The target is a response regulator receiver protein from Actinoplanes.

Target sequence: MQPPTVLIADDDEGVRELLAFKLRAAGYRTLEADDGRTALALAVNERPQLVLLDVGMPGLDGLGFCYELHSSPQTAGIPVIIISGRGAAADVLLGHMSGAEDYLVKPFSPAELLRRVERLVPLEG

Starting minibinder: SEERRRRITEDFIRRMLALYLQFERDKARLKALGAGQEAFREMRRRSWEAAMRLVREHRRLMQ

The predicted pose of the binder on its target:
Amino acid sequence: MQPPTVLIADDDEGVRELLAFKLRAAGYRTLEADDGRTALALAVNERPQLVLLDVGMPGLDGLGFCYELHSSPQTAGIPVIIISGRGAAADVLLGHMSGAEDYLVKPFSPAELLRRVERLVPLEG
Amino acid sequence: SEERRRRITEDFIRRMLALYLQFERDKARLKALGAGQEAFREMRRRSWEAAMRLVREHRRLMQ
Repeated sequence: MQPPTVLIADDDEGVRELLAFKLRAAGYRTLEADDGRTALALAVNERPQLVLLDVGMPGLDGLGFCYELHSSPQTAGIPVIIISGRGAAADVLLGHMSGAEDYLVKPFSPAELLRRVERLVPLEG
Repeated sequence: SEERRRRITEDFIRRMLALYLQFERDKARLKALGAGQEAFREMRRRSWEAAMRLVREHRRLMQ
């Protein structure tokens, strides 16, 4: 039985590496992308069990990814947790309208992230 | 000015909230009707386009 795979979509290399390290230490497999097009291609081709999506860029590239993911029957079932340094009410509302399962504002503890990930994608195999 | 920027952002948030509430109402209505995937996709598309227009207008006004 293979461990579940989490796709980490974040243009900040340091954040990506930290999240990948924490998730792998917990027992997940990880995939990484630094832009929305790559993230979407990986979601379609690799079918991860969860996407962690950073939408901290101006504009809606990350939210656009979440919207596009949920617009296709093939990938609409993949849960997305949005991770953002932007906690303004409008950003959270856009996150929900894009179809995201959860919205987590930075800074957050690794333990909080792992609890939310485990709730959506249990490790017990 | 700071006051002008604050007023523009407050208006933006109010309009975004209105869109979100309509989106949730439309979702609930389609679910109650047992609507198919095409109806949900079209509803989501319209809501997203409206939200994107507000975001672009807000960005333009804040420049």

All structures and binding outcomes here are computer predictions, not measurements.

Problem: What does Ala35→Ser, in the binder's loop, do to the starting design?

Solution: It is predicted to be harmless, with no clear gain. Neither alanine nor serine makes a lasting contact with the target, so the added hydroxyl probably has nothing to engage. The starting sequence remains the working design, the one each mutant is built from and compared with.

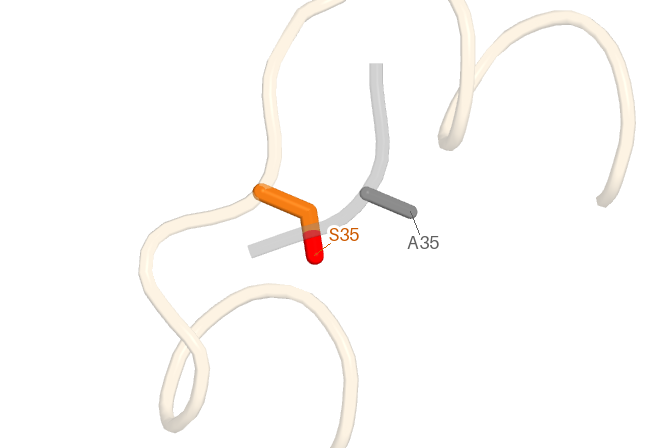
Ala35→Ser, with the old side chain gray and the new one orange; target residues, blue in close-ups, are too distant to appear here. Here and below, any dashes link polar atoms that lie close in one sampled model; a bond that most other predictions lack is treated as absent in the text.

Problem: How does Ser47→Lys, in the binder's second helix, fare?

Solution: Predicted binding is weaker. Serine only grazes target Met97, and the lysine mutant cannot be placed reliably on the target. A long, charged side chain may be hard to accommodate beside that nonpolar methionine. Ser47 stays.

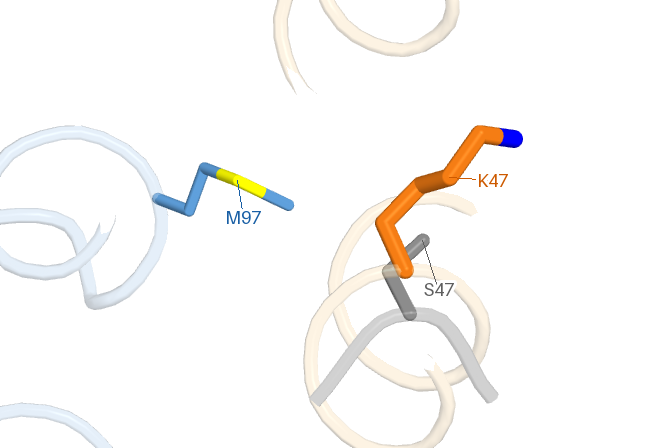
Ser47→Lys beside target Met97.

Problem: What follows from Trp48→Asp, one position along the same helix?

Solution: The mutation is predicted to be severely damaging. Tryptophan lies against target Leu63, Tyr67, Leu94, Met97 and Ser98, whereas the aspartate mutant has no dependable binding arrangement. The likely cause is that a small, charged group cannot cover this mostly hydrophobic patch and is costly to bury there. Trp48 is retained.

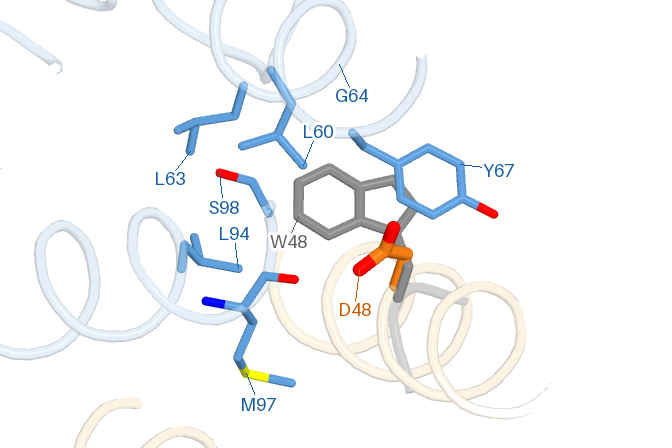
Trp48→Asp laid onto the working design's pose, with target Leu60, Leu63, Gly64, Tyr67, Leu94, Met97 and Ser98.

Problem: What is the effect of Met16→Tyr in the binder's first helix?

Solution: It is expected to hurt badly. Methionine rests against target Leu94, but with tyrosine the binder's placement becomes uncertain. A flexible chain may fit a space that a broad, rigid ring cannot. The working design keeps Met16.

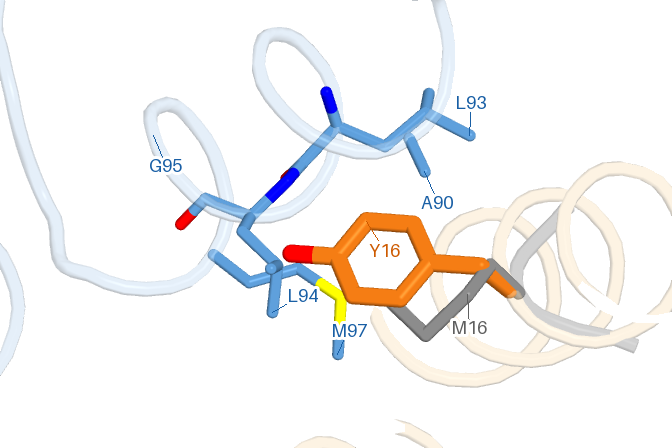
Met16→Tyr overlaid on the working design's pose, with target Ala90, Leu93, Leu94, Gly95 and Met97.

Problem: How does Tyr20→Arg, a turn further along the first helix, compare with the working design?

Solution: Predicted binding is much weaker. Tyrosine covers target Leu93 and Met97, and no convincing complex emerges with arginine. Those nonpolar side chains presumably suit an aromatic ring better than a flexible chain ending in a positive charge. The mutation is dropped.

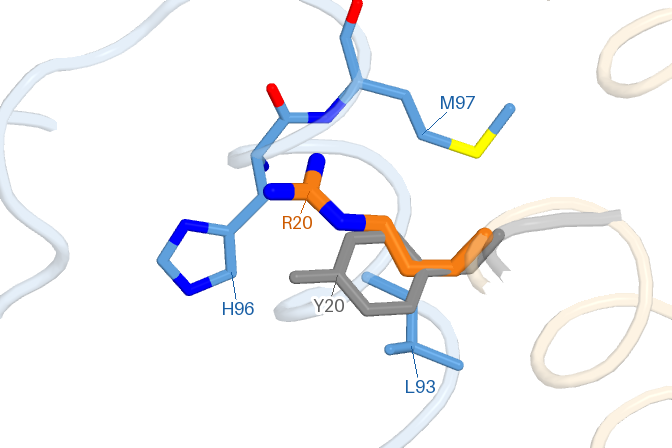
Tyr20→Arg superimposed on the working design's pose, with target Leu93, His96 and Met97.

Problem: Phe12→Tyr adds a hydroxyl to a ring in the binder's first helix. What happens?

Solution: This is predicted to be helpful. Either ring sits against target Ala90, so the local contact does not explain the gain. Elsewhere, binder Met16 now reaches target Leu93, and binder Arg44 forms a hydrogen bond to the backbone of target Ser98, suggesting a small shift in how the binder sits. This mutant becomes the working design.

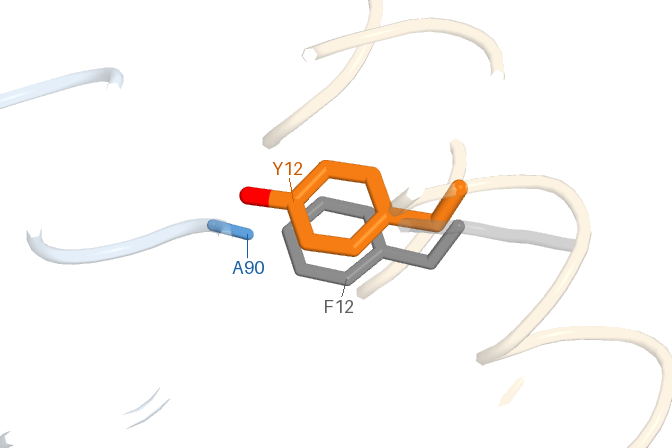
Phe12→Tyr next to target Ala90.

Problem: What does Arg44→Val do in the binder's second helix?

Solution: It is predicted to be very harmful. Arginine donates hydrogen bonds to the backbone of target His70 and Ser98, while valine instead leans on target Tyr67 and Gly99. Binder Met16, Tyr20 and Gln37 gain contacts with target Met97, His96 and Ala76, respectively, but binder Trp48 loses Met97. The added packing apparently cannot make up for the lost interactions, and valine's side chain offers no hydrogen bond donor. Arg44 stays.

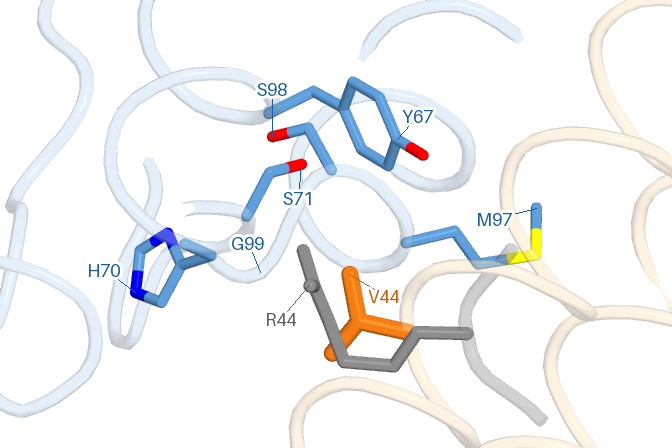
Arg44→Val among target Tyr67, His70, Ser71, Met97, Ser98 and Gly99.

Problem: What comes of Arg41→Ile, a turn earlier in that helix?

Solution: Predicted binding is stronger. Arginine merely brushes target Ser71, whereas isoleucine settles against Ser71 and Pro73. Binder Gln37 also gains target Pro73 and Ala76, and binder Tyr20 gains target His96, although binder Arg44 loses its hydrogen bond to target Ser98. A compact hydrophobic side chain plausibly suits the proline ring in this target loop. Ile41 joins Tyr12 in the working design.

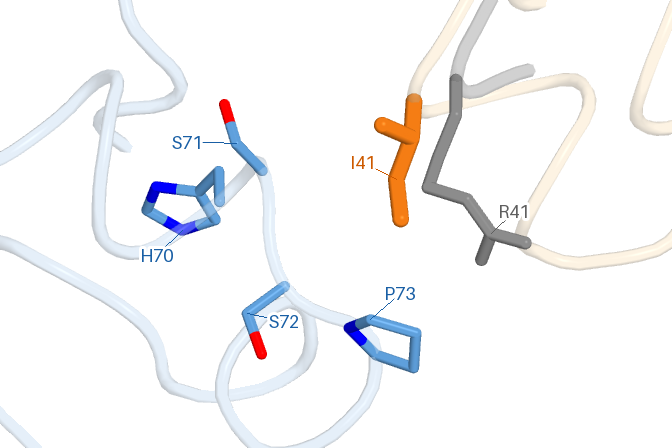
Arg41→Ile with target His70, Ser71, Ser72 and Pro73.

Problem: Leu17→Val shortens a side chain in the binder's first helix. How does the mutant fare?

Solution: The mutation is predicted to be tolerated, leaving things about level. Both residues touch target Leu93, so the smaller hydrophobic group seems sufficient for this contact. The working design keeps Leu17.

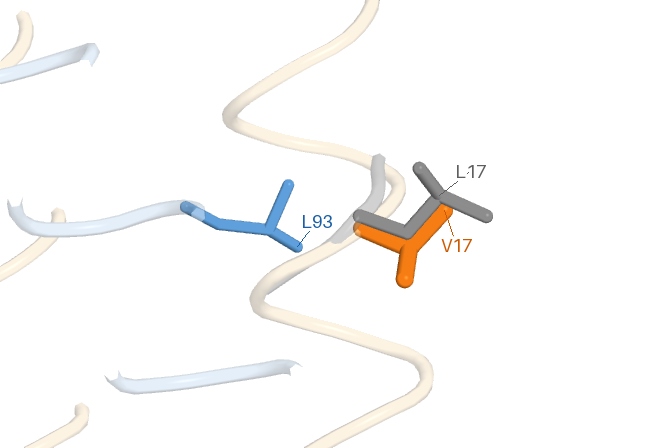
Leu17→Val beside target Leu93.

Problem: What is the outcome of Tyr20→Ile in the same helix?

Solution: It is expected to hurt greatly. Tyrosine now spans target Leu93, His96 and Met97, while the isoleucine mutant finds no well-defined position on the target. Hydrophobic character alone appears insufficient, and the ring's reach and flat face may be what matter. Tyr20 is kept.

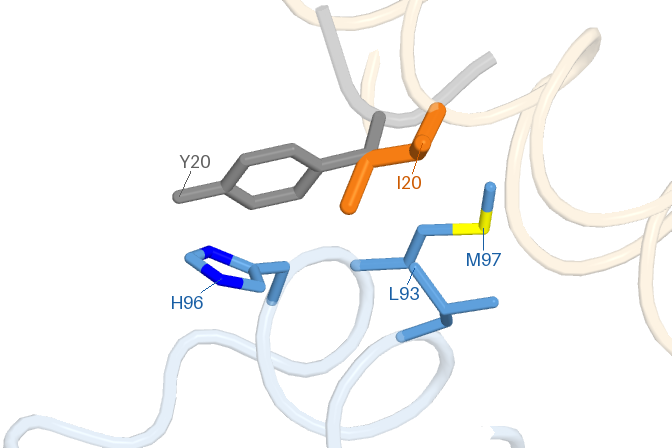
Tyr20→Ile with target Leu93, His96 and Met97.

Problem: How does Phe23→Asn, late in the binder's first helix, affect the prediction?

Solution: It is predicted to be harmful. Phenylalanine presses against target Met97, but asparagine holds no consistent contact. Binder Leu19 picks up Met97, and binder Arg44 gains a hydrogen bond to the backbone of target His70, yet these do not appear to replace the ring's nonpolar cover. Phe23 remains.

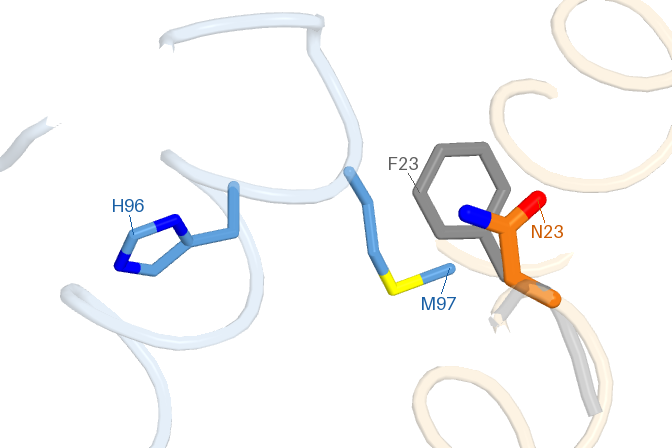
Phe23→Asn near target His96 and Met97.

Problem: Leu19→Ile moves a side chain's branch point in the binder's first helix. What results?

Solution: The mutation is predicted to be advantageous. Leucine scarcely reaches target Met97, whereas isoleucine fits against it. Binder Met16 also gains contact with Met97, and binder Arg44 forms a hydrogen bond to that residue's backbone. Binder Tyr20 and Arg44 give up packing against target His96 and His70, respectively, but closer enclosure of Met97 probably outweighs this. Ile19 is carried forward with Tyr12 and Ile41.

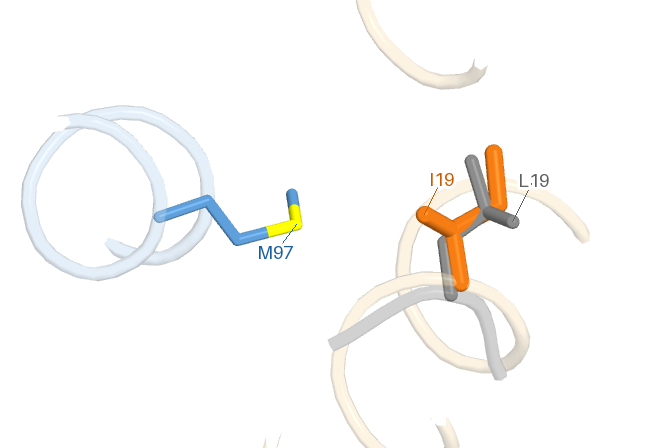
Leu19→Ile alongside target Met97.

Problem: With that working design, what does Tyr20→Asn do at the neighboring binder position?

Solution: Predicted binding is weaker. Asparagine still meets target Leu93 and Met97, as tyrosine does, but binder Ile19 loses its contact with Met97. A small polar amide likely covers this surface less well. Together with the arginine and isoleucine mutants, this suggests a preference for the aromatic ring, and Tyr20 stays.

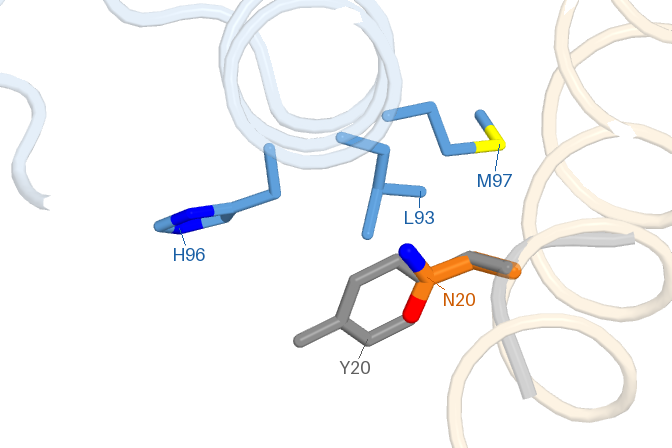
Tyr20→Asn with target Leu93, His96 and Met97.

Problem: Trp48→Phe exchanges one aromatic residue for another in the binder's second helix. What is the effect?

Solution: It is predicted to be damaging. Phenylalanine keeps target Leu63, Tyr67, Leu94 and Ser98 but no longer reaches Met97. Binder Arg45 gains target Tyr67 and binder Met52 gains target Leu94, while binder Met16 and Val55 both lose Leu94. The smaller ring seems to fill the site incompletely, with the surrounding packing shifting in response. The mutant is set aside.

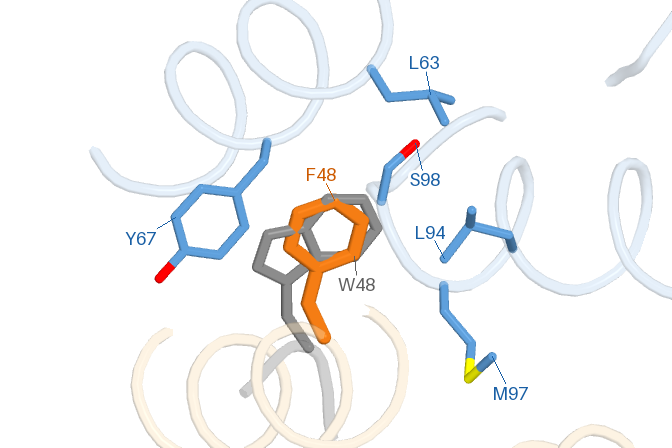
Trp48→Phe amid target Leu63, Tyr67, Leu94, Met97 and Ser98.

Problem: How does Met16→Ile, in the binder's first helix, turn out?

Solution: Predicted binding is about the same. Methionine contacts target Ala90, Leu93, Leu94 and Met97, while isoleucine retains only Ala90 and Leu93. Binder Ile19 also loses target Met97, and binder Trp48 loses target Leu94. The contacts do not explain why these losses cost so little, though the contrast with tyrosine suggests that a moderately sized nonpolar side chain suits the position. Met16 remains.

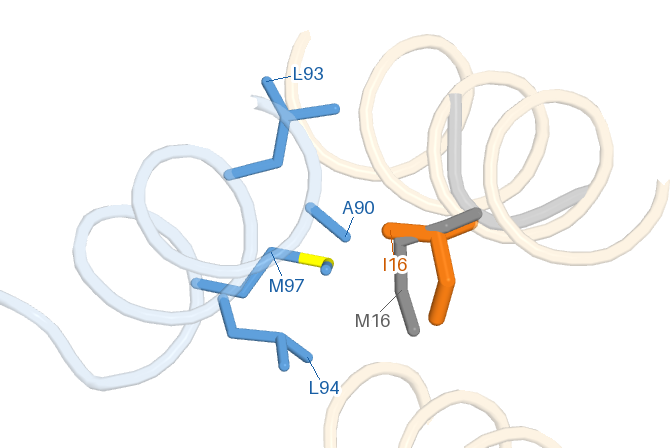
Met16→Ile with target Ala90, Leu93, Leu94 and Met97.

Problem: What happens with Trp48→Met in the binder's second helix?

Solution: Predicted binding is far weaker. Methionine preserves contact with target Tyr67, Leu94, Met97 and Ser98 but misses Leu63, and binder Met16 and Val55 lose target Leu94. Taken with aspartate and phenylalanine, this points to a need for a broad, rigid aromatic surface. Trp48 is retained.

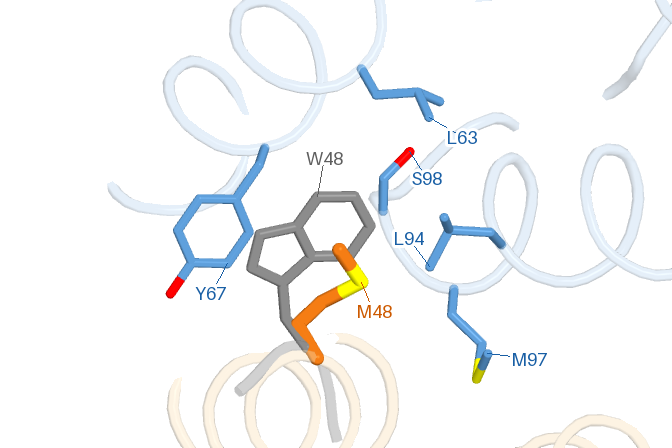
Trp48→Met among target Leu63, Tyr67, Leu94, Met97 and Ser98.

The best design overall carries Phe12→Tyr/Leu19→Ile/Arg41→Ile. Its predicted binding is far stronger than that of the starting design, and its interface is modelled with confidence.

Final sequence: SEERRRRITEDYIRRMLAIYLQFERDKARLKALGAGQEAFIEMRRRSWEAAMRLVREHRRLMQ

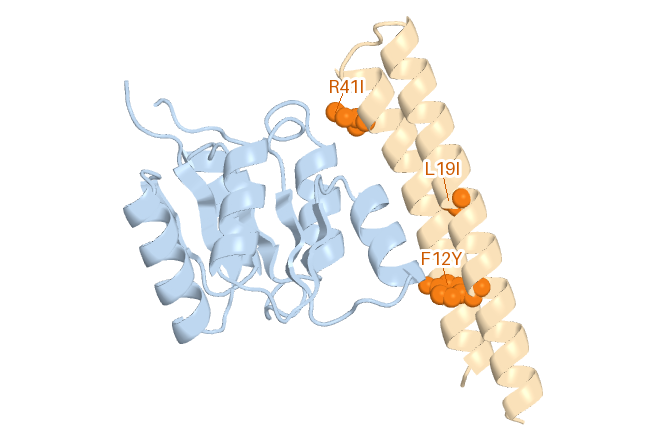
The whole final complex, with the target pale blue, the binder pale orange and the side chains of Tyr12, Ile19 and Ile41 as orange spheres.

The predictions favor a binder that covers the target's hydrophobic helical surface around Leu93, Leu94 and Met97. On the binder, they call for tryptophan at position 48, broad enough to extend to target Leu63 and Tyr67, and for aromatic rings at positions 20 and 23, which surround target Met97 together with Ile19. Tyrosine is preferred to phenylalanine at binder position 12, opposite target Ala90. There is some latitude among medium and small nonpolar side chains nearby, with methionine or isoleucine at 16 and leucine or valine at 17.

Toward the target's loops, the predictions favor isoleucine at binder position 41, against target Pro73, and arginine at 44, where it can donate hydrogen bonds to the target backbone. Binder loop position 35 accepts either alanine or serine. The binder changes to avoid, all expected to hurt, are shrinking Trp48, removing the rings at 20 or 23, putting a bulky tyrosine at 16, trading Arg44 for a short nonpolar residue, and introducing charge at 20, 47 or 48 beside the target's hydrophobic patch.